# Mutating a nanobody against an Astrithrvirus peptidase C51 protein

The target is a peptidase C51 domain-containing protein from Astrithrvirus, and the sequence here may cover just one domain. The binder is a nanobody (VHH). All structures and binding effects below are computed, with none measured experimentally.

Target sequence: MMHDKAAEYIGINAERKRGLMNYYNENCARFVKPSRRYYIKDGDNWCAMFTSVIANMYGLSPDQFPYEVSVGEQVKLARQMGIYTANMELAKPDDLIIFDWQGVNGWPDHVGFIKEIKNGVITTIEGNYKGTVGGRIIAMNSKFINGVIRL

Starting nanobody: EVQLLESGGGLVQPGGSLRLSCAASGRTSSLAFMGWFRQAPGKGREFVATILLDSGSAYYGDSVKGRFTISRDNSKNTAYLQMNSLRAEDTAVYYCAALRRDGGRFNDAEDYNYWGQGTQVTVSS

Predicted complex (target, then binder):
């Protein structure tokens, strides 16, 4: 499962984080259309990059996964691919959960993997969680959830 | 209210093992995770391990993966941390902590709602 691979990175240090960024630039960036292609740098927000790295390591093609470094652009691509939904009843482990913590403009600002869903509570694995990989629990009906990308 | 009663700890040689226990009492049905953080002198609290009580899913800090194992016994509302292959850098005060179901980051000490008093683990070189 992709969420198991993602969990292997919980608590990684800066050197291992750089390794993930190098992986993205070498293996994932080429799947982004040239007008959007961006080589991620230290200091950038990297939660969408992290999801792309894990998906690539797991073997997903660009026909199956919305490769991107921007959460907003990743969701936009997922909508074009027909795999985005705001209906949390459809959420499953390995889906991408999309957050809008700011709530101001409706533009999503964070992404992670769903690890498990039980008793109306979602457990996640997320990149760029205080500078490392981490996770959280959140109620399925939380106002901060924008939706999911179904994978 | 939840109270956490810790036991275990002590002095051990490098390569040795210790087992920590943490028993929860009170409104334990409100808890999602039980786990441990550790604090060496002059440092912040470092995530060690945590377990989701409902499923038994366990998560580990990068520095302890493969050496430490967290488990739980829901009939006793108790979590256990088996610490093997101990090293000098594992020397710290270990704090049991519990995270409520209403949300939070399970590897972030700031999000945990209930804390034990801490127990000293010393690995002498």

Numbering runs sequentially along each chain, without an antibody scheme. The site spans the target's strands and loops from Lys115 to Ile137, plus a helix-and-loop stretch from Ala7 to Arg16. Mutations are all in the binder, and each variant is compared with the baseline, the best design so far.

## R105H + D111E

This CDR3 pair is predicted to improve binding. Binder Arg105 hydrogen-bonds to target Tyr129 but puts positive charge near target Lys130 and Arg136. His105 still lies against Tyr129 and Arg136, adds Gly135 and shifts its hydrogen bond to Arg136. Binder Asp111 has no lasting contact, and Glu111 only grazes Tyr129. A mostly neutral histidine plausibly relieves repulsion, though neither mutation is tested alone. Both enter the baseline.

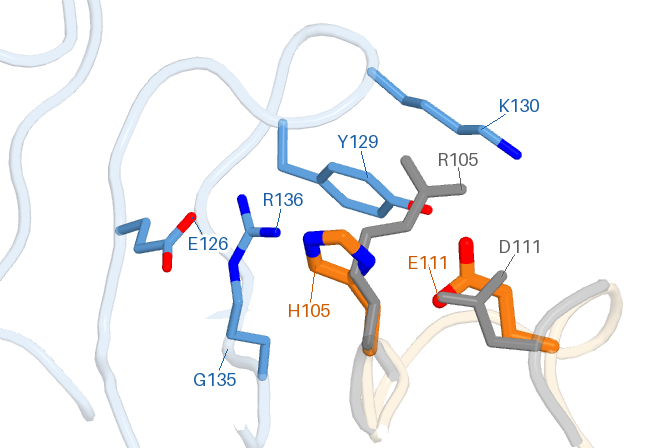
R105H + D111E near target Tyr129, Lys130 and Arg136, with old side chains gray, new ones orange and target residues blue. Only one of the repeated predictions is pictured each time, with dashes for its possible hydrogen bonds; only those that persist from model to model count as bonds in the text.

## F106V + N107F

The calculation strongly disfavors this variant. In the baseline's CDR3, Phe106 rests against target Ile10, Thr123, Gly135 and Arg136 and pairs its backbone with Gly135. Binder Asn107 touches Gly134 and hydrogen-bonds to the Gly135 backbone. The variant yields no reliable complex. Losing the ring at 106, replacing the polar amide at 107, or both could be responsible.

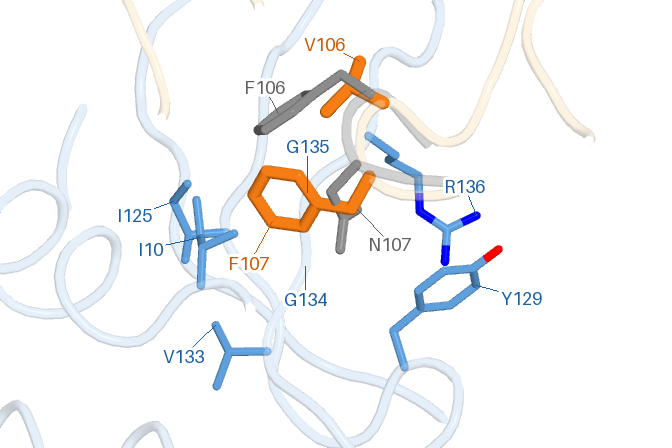
F106V + N107F laid onto the baseline pose, near target Ile10, Gly134 and Gly135.

## Y59M

Y59M, in CDR2, is predicted to bind better. Binder Tyr59 contacts target Ile10, Lys115 and Ile125, and Met59 keeps Ile10 and Lys115. Binder Leu52 shifts from target Glu116 to Thr123, while framework Asp62 gains a backbone hydrogen bond with Ile10. A slimmer, flexible hydrophobic side chain may let its neighbors settle closer. Met59 is carried forward.

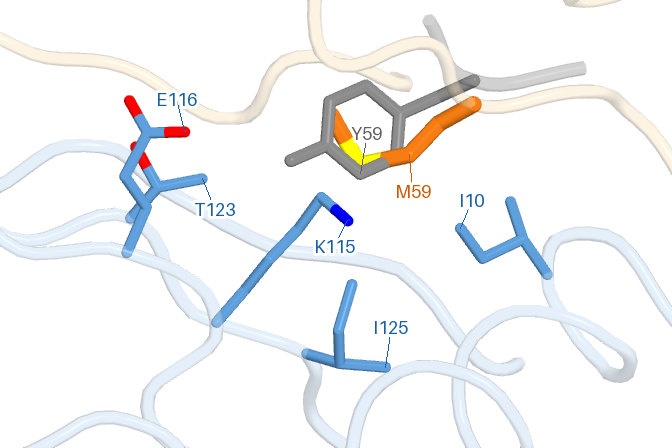
Y59M beside target Ile10, Lys115 and Ile125.

## F106Q

Glutamine here is predicted to impair binding severely. Binder Phe106 now touches target Ile125 as well as its earlier partners, and with Gln106 the complex cannot be modelled dependably. This single mutation suggests that a flexible polar chain cannot replace the ring on this partly hydrophobic surface.

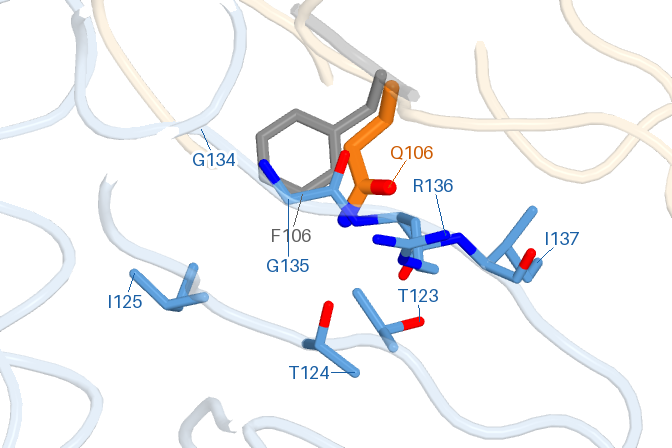
F106Q laid onto the baseline pose, near target Thr123, Ile125 and Gly135.

## D54E + H105Y

This variant is predicted to bind worse. In CDR2, Glu54 preserves Asp54's contact with target Lys118 and hydrogen bond to Asn119, but loses the backbone hydrogen bond to Lys118. Binder Tyr105 keeps the histidine's partners and adds a hydrogen bond to target Glu126. That addition does not secure a gain, and the cost cannot be assigned to either mutation alone.

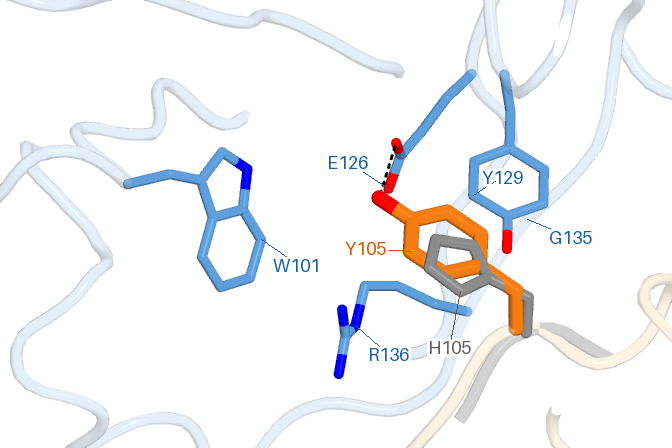
H105Y near target Glu126, Tyr129 and Arg136.

## F106Y

Predicted binding is essentially unchanged by F106Y. Binder Tyr106 retains the backbone pairing with target Gly135 and gains a hydrogen bond to the Thr124 backbone, but gives up the phenylalanine's contacts with Ile10 and Ile125. The polar gain may roughly balance the hydrophobic loss. The baseline keeps Phe106.

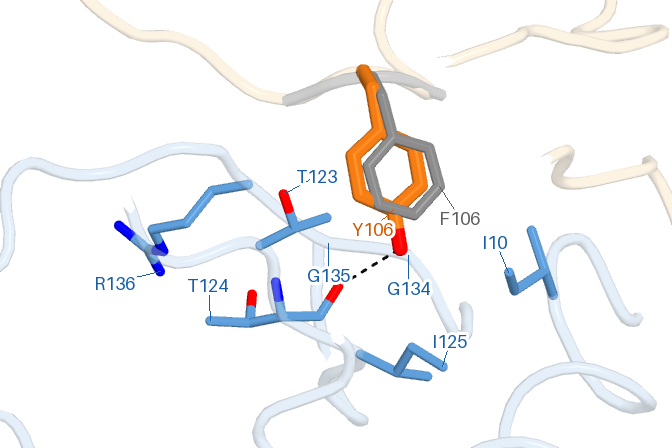
F106Y among target Ile10, Thr124, Ile125 and Gly135.

## R100M + F106N

Together, these CDR3 mutations are predicted to bind far worse, and no trustworthy pose emerges. Binder Arg100 only brushes target Ile137, whereas Phe106 is deeply engaged. Given the glutamine result, exchanging the ring for a small amide is the likelier cause, although Met100 may contribute.

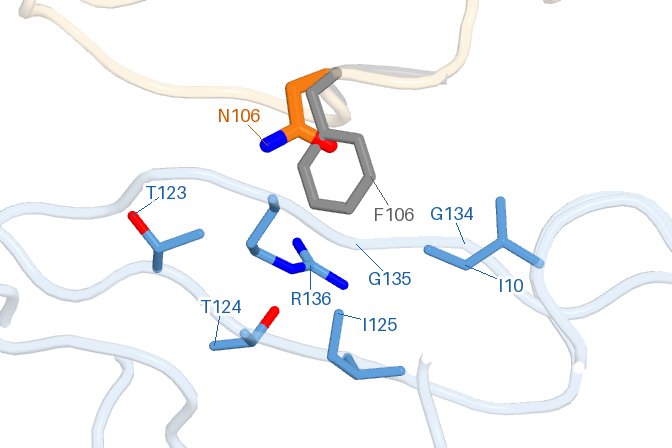
F106N laid onto the baseline pose, near target Ile10, Thr123 and Ile125.

## A32E

This CDR1 mutation is heavily disfavored by the calculation. Binder Ala32 scarcely reaches target Ile137, while Glu32 presses against it, and binder Ser57 loses its hydrogen bond to target Glu116. A carboxylate beside a hydrophobic side chain probably sheds water without compensation, so closer contact need not help.

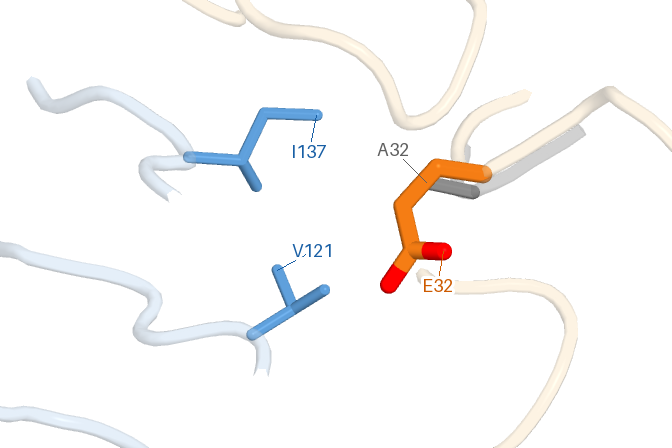
A32E beside target Val121 and Ile137.

## M59W + D108I

The pair is predicted to impair binding greatly. Binder Trp59 adds target Thr123 to the methionine's contacts, but Leu52 loses Thr123 and Asp62 loses its backbone bond to Ile10. In CDR3, Ile108 touches target Tyr129 and Lys130 but cannot form Asp108's hydrogen bond and salt bridge with them. Crowding at 59 and lost charge pairing at 108 are both plausible costs.

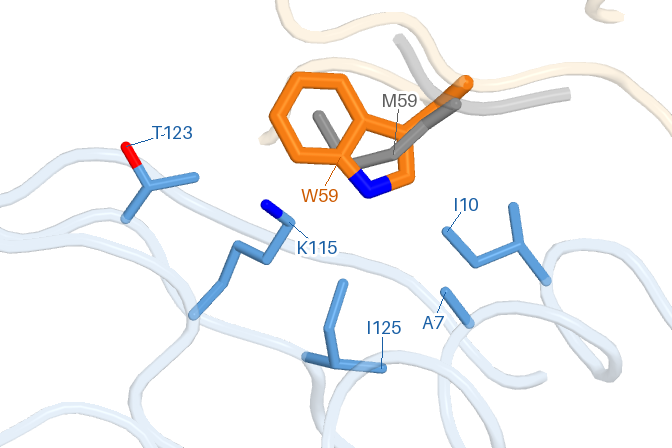
M59W near target Ile10, Lys115 and Thr123.

## S55G + M59Y

Much worse binding is predicted for this CDR2 pair. Gly55 lacks the hydroxyl with which Ser55 hydrogen-bonds to target Glu116, and the restored Tyr59 touches Lys115 without reaching Ile10. Binder Phe47 also loses Ile10, and Leu52 loses Thr123. A new salt bridge from binder Asp54 to target Lys118 apparently cannot compensate. Reversing Y59M probably explains part of the decline, and Gly55 may add to it.

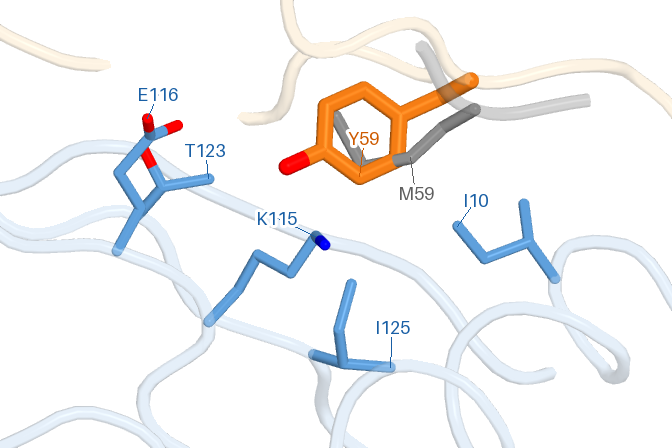
M59Y near target Ile10, Lys115 and Glu116.

## R101P + F106I

The calculation strongly disfavors this CDR3 combination and cannot place it reliably on the target. Binder Arg101 has only marginal contact with target Ile137, but proline could distort the loop. Isoleucine is hydrophobic yet lacks the flat ring of Phe106. The result fits a preference for an aromatic at 106 without isolating it.

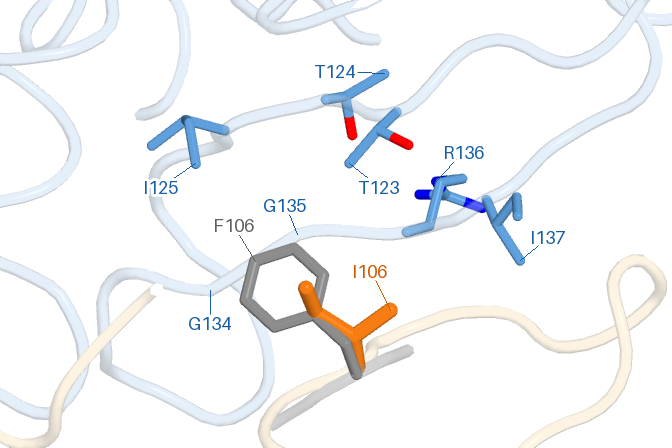
F106I laid onto the baseline pose, near target Thr123, Ile125 and Gly135.

## G104Y

G104Y, in CDR3, is predicted to bind far worse. Binder Tyr104 preserves the glycine's backbone bond with target Ile137, touches Trp101 and hydrogen-bonds to Arg136. Across the interface, however, binder Leu52 loses Thr123 and Ser57 loses its bond to Glu116. The local contacts do not explain the penalty; the added bulk may strain the loop or shift the binder.

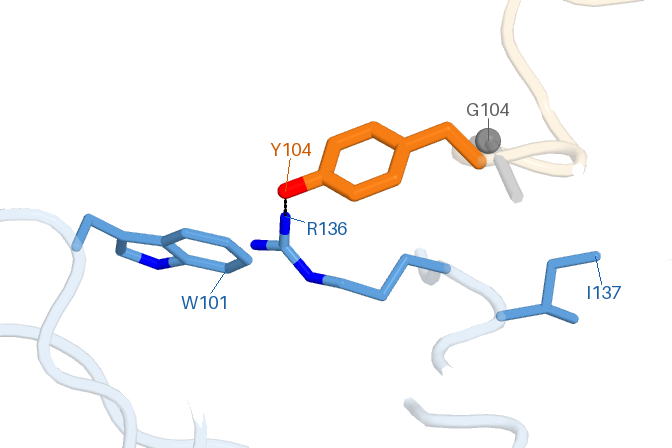
G104Y near target Trp101, Arg136 and Ile137.

## G103Y + F106Y

This double mutation is predicted to impair binding sharply, leaving no credible bound structure. Binder Gly103 makes only slight contact with target Ile137. Because F106Y alone is about neutral, suspicion falls on Tyr103: CDR3 may need glycine's small size or backbone freedom there.

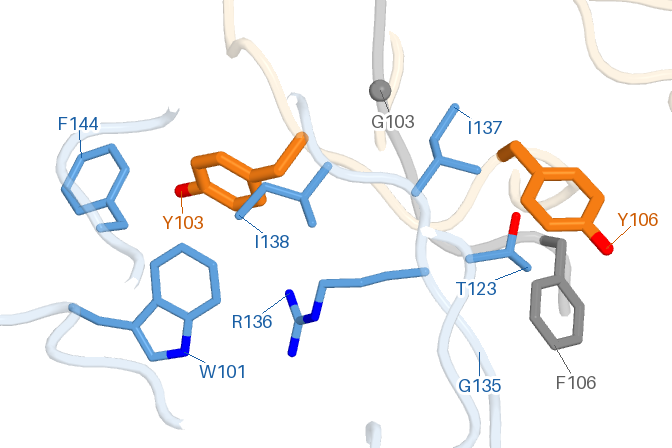
G103Y + F106Y near target Trp101, Arg136, Ile137 and Phe144.

## L52F + F106Y

The calculation favors this combination. In CDR2, Leu52 touches only target Thr123, while Phe52 spans Glu116, Val121 and Thr123. Binder Tyr106 again trades hydrophobic contacts for a bond to the target's Thr124 backbone. Binder Phe33 also gains Thr123 and Arg101 bonds to the Asn119 backbone, though Asp54 loses its backbone bond to Lys118.

Since F106Y alone changes little, broader coverage of the strand surface by Phe52 probably drives the gain, possibly in cooperation with Tyr106. Both mutations join the baseline.

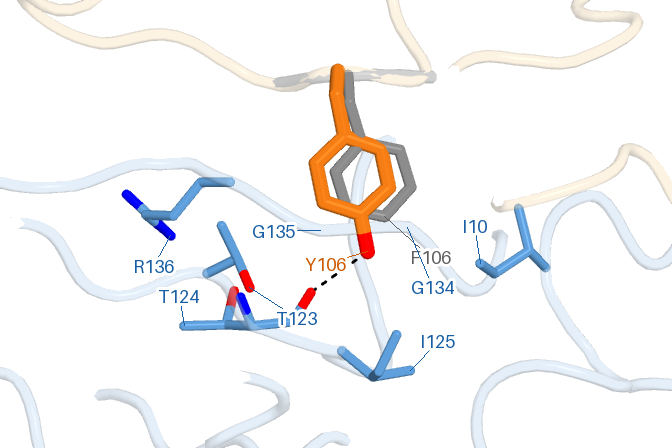
F106Y near target Thr124, Gly135 and Arg136.

## S55R + G104E

This variant is predicted to bind much worse, and its placement on the target is unresolved. Binder Arg55 replaces a small hydrogen-bonding partner of target Glu116 with a long cation near Lys118. Glu104 puts a charged side chain where glycine pairs with the target's Ile137 backbone. Either could be disruptive.

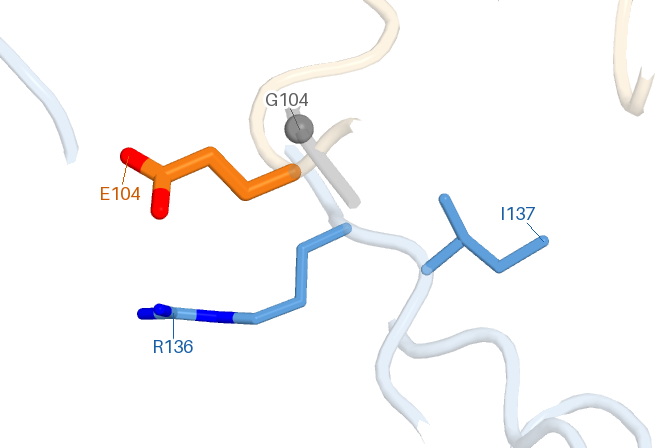
G104E laid onto the baseline pose, beside target Arg136 and Ile137.

## The resulting design and the target's preferences

The best design carries L52F + Y59M + R105H + F106Y + D111E. It is predicted to bind far better than the starting nanobody, with a confidently modelled interface.

Final sequence: EVQLLESGGGLVQPGGSLRLSCAASGRTSSLAFMGWFRQAPGKGREFVATIFLDSGSAMYGDSVKGRFTISRDNSKNTAYLQMNSLRAEDTAVYYCAALRRDGGHYNDAEEYNYWGQGTQVTVSS

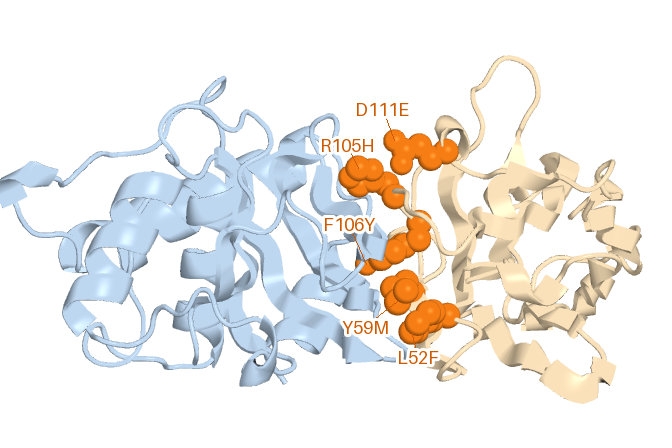
The final complex, with the target pale blue, the binder pale orange and side chains that differ from the start as orange spheres.

The predictions favor a CDR3 whose backbone pairs with target Gly135 and Ile137, with phenylalanine or tyrosine at binder position 106 and glycines at 103 and 104. Near target Lys130 and Arg136, the favored design has histidine at 105 and keeps acidic Asp108 and Glu110 paired with Lys130.

In CDR2, the calculation favors phenylalanine at 52 over target Val121 and Thr123, and flexible methionine at 59 against Ile10 and Lys115. Binder Ser55 and Ser57 supply small hydroxyls for target Glu116, Asp54 bonds to Asn119, and framework Asp62 pairs with Arg16, although these residues are not tested singly.

The predictions argue against nonaromatic residues at 106, bulk at the CDR3 glycines and glutamate at 32 beside target Ile137. They also caution against adding local contacts at the expense of existing polar bonds.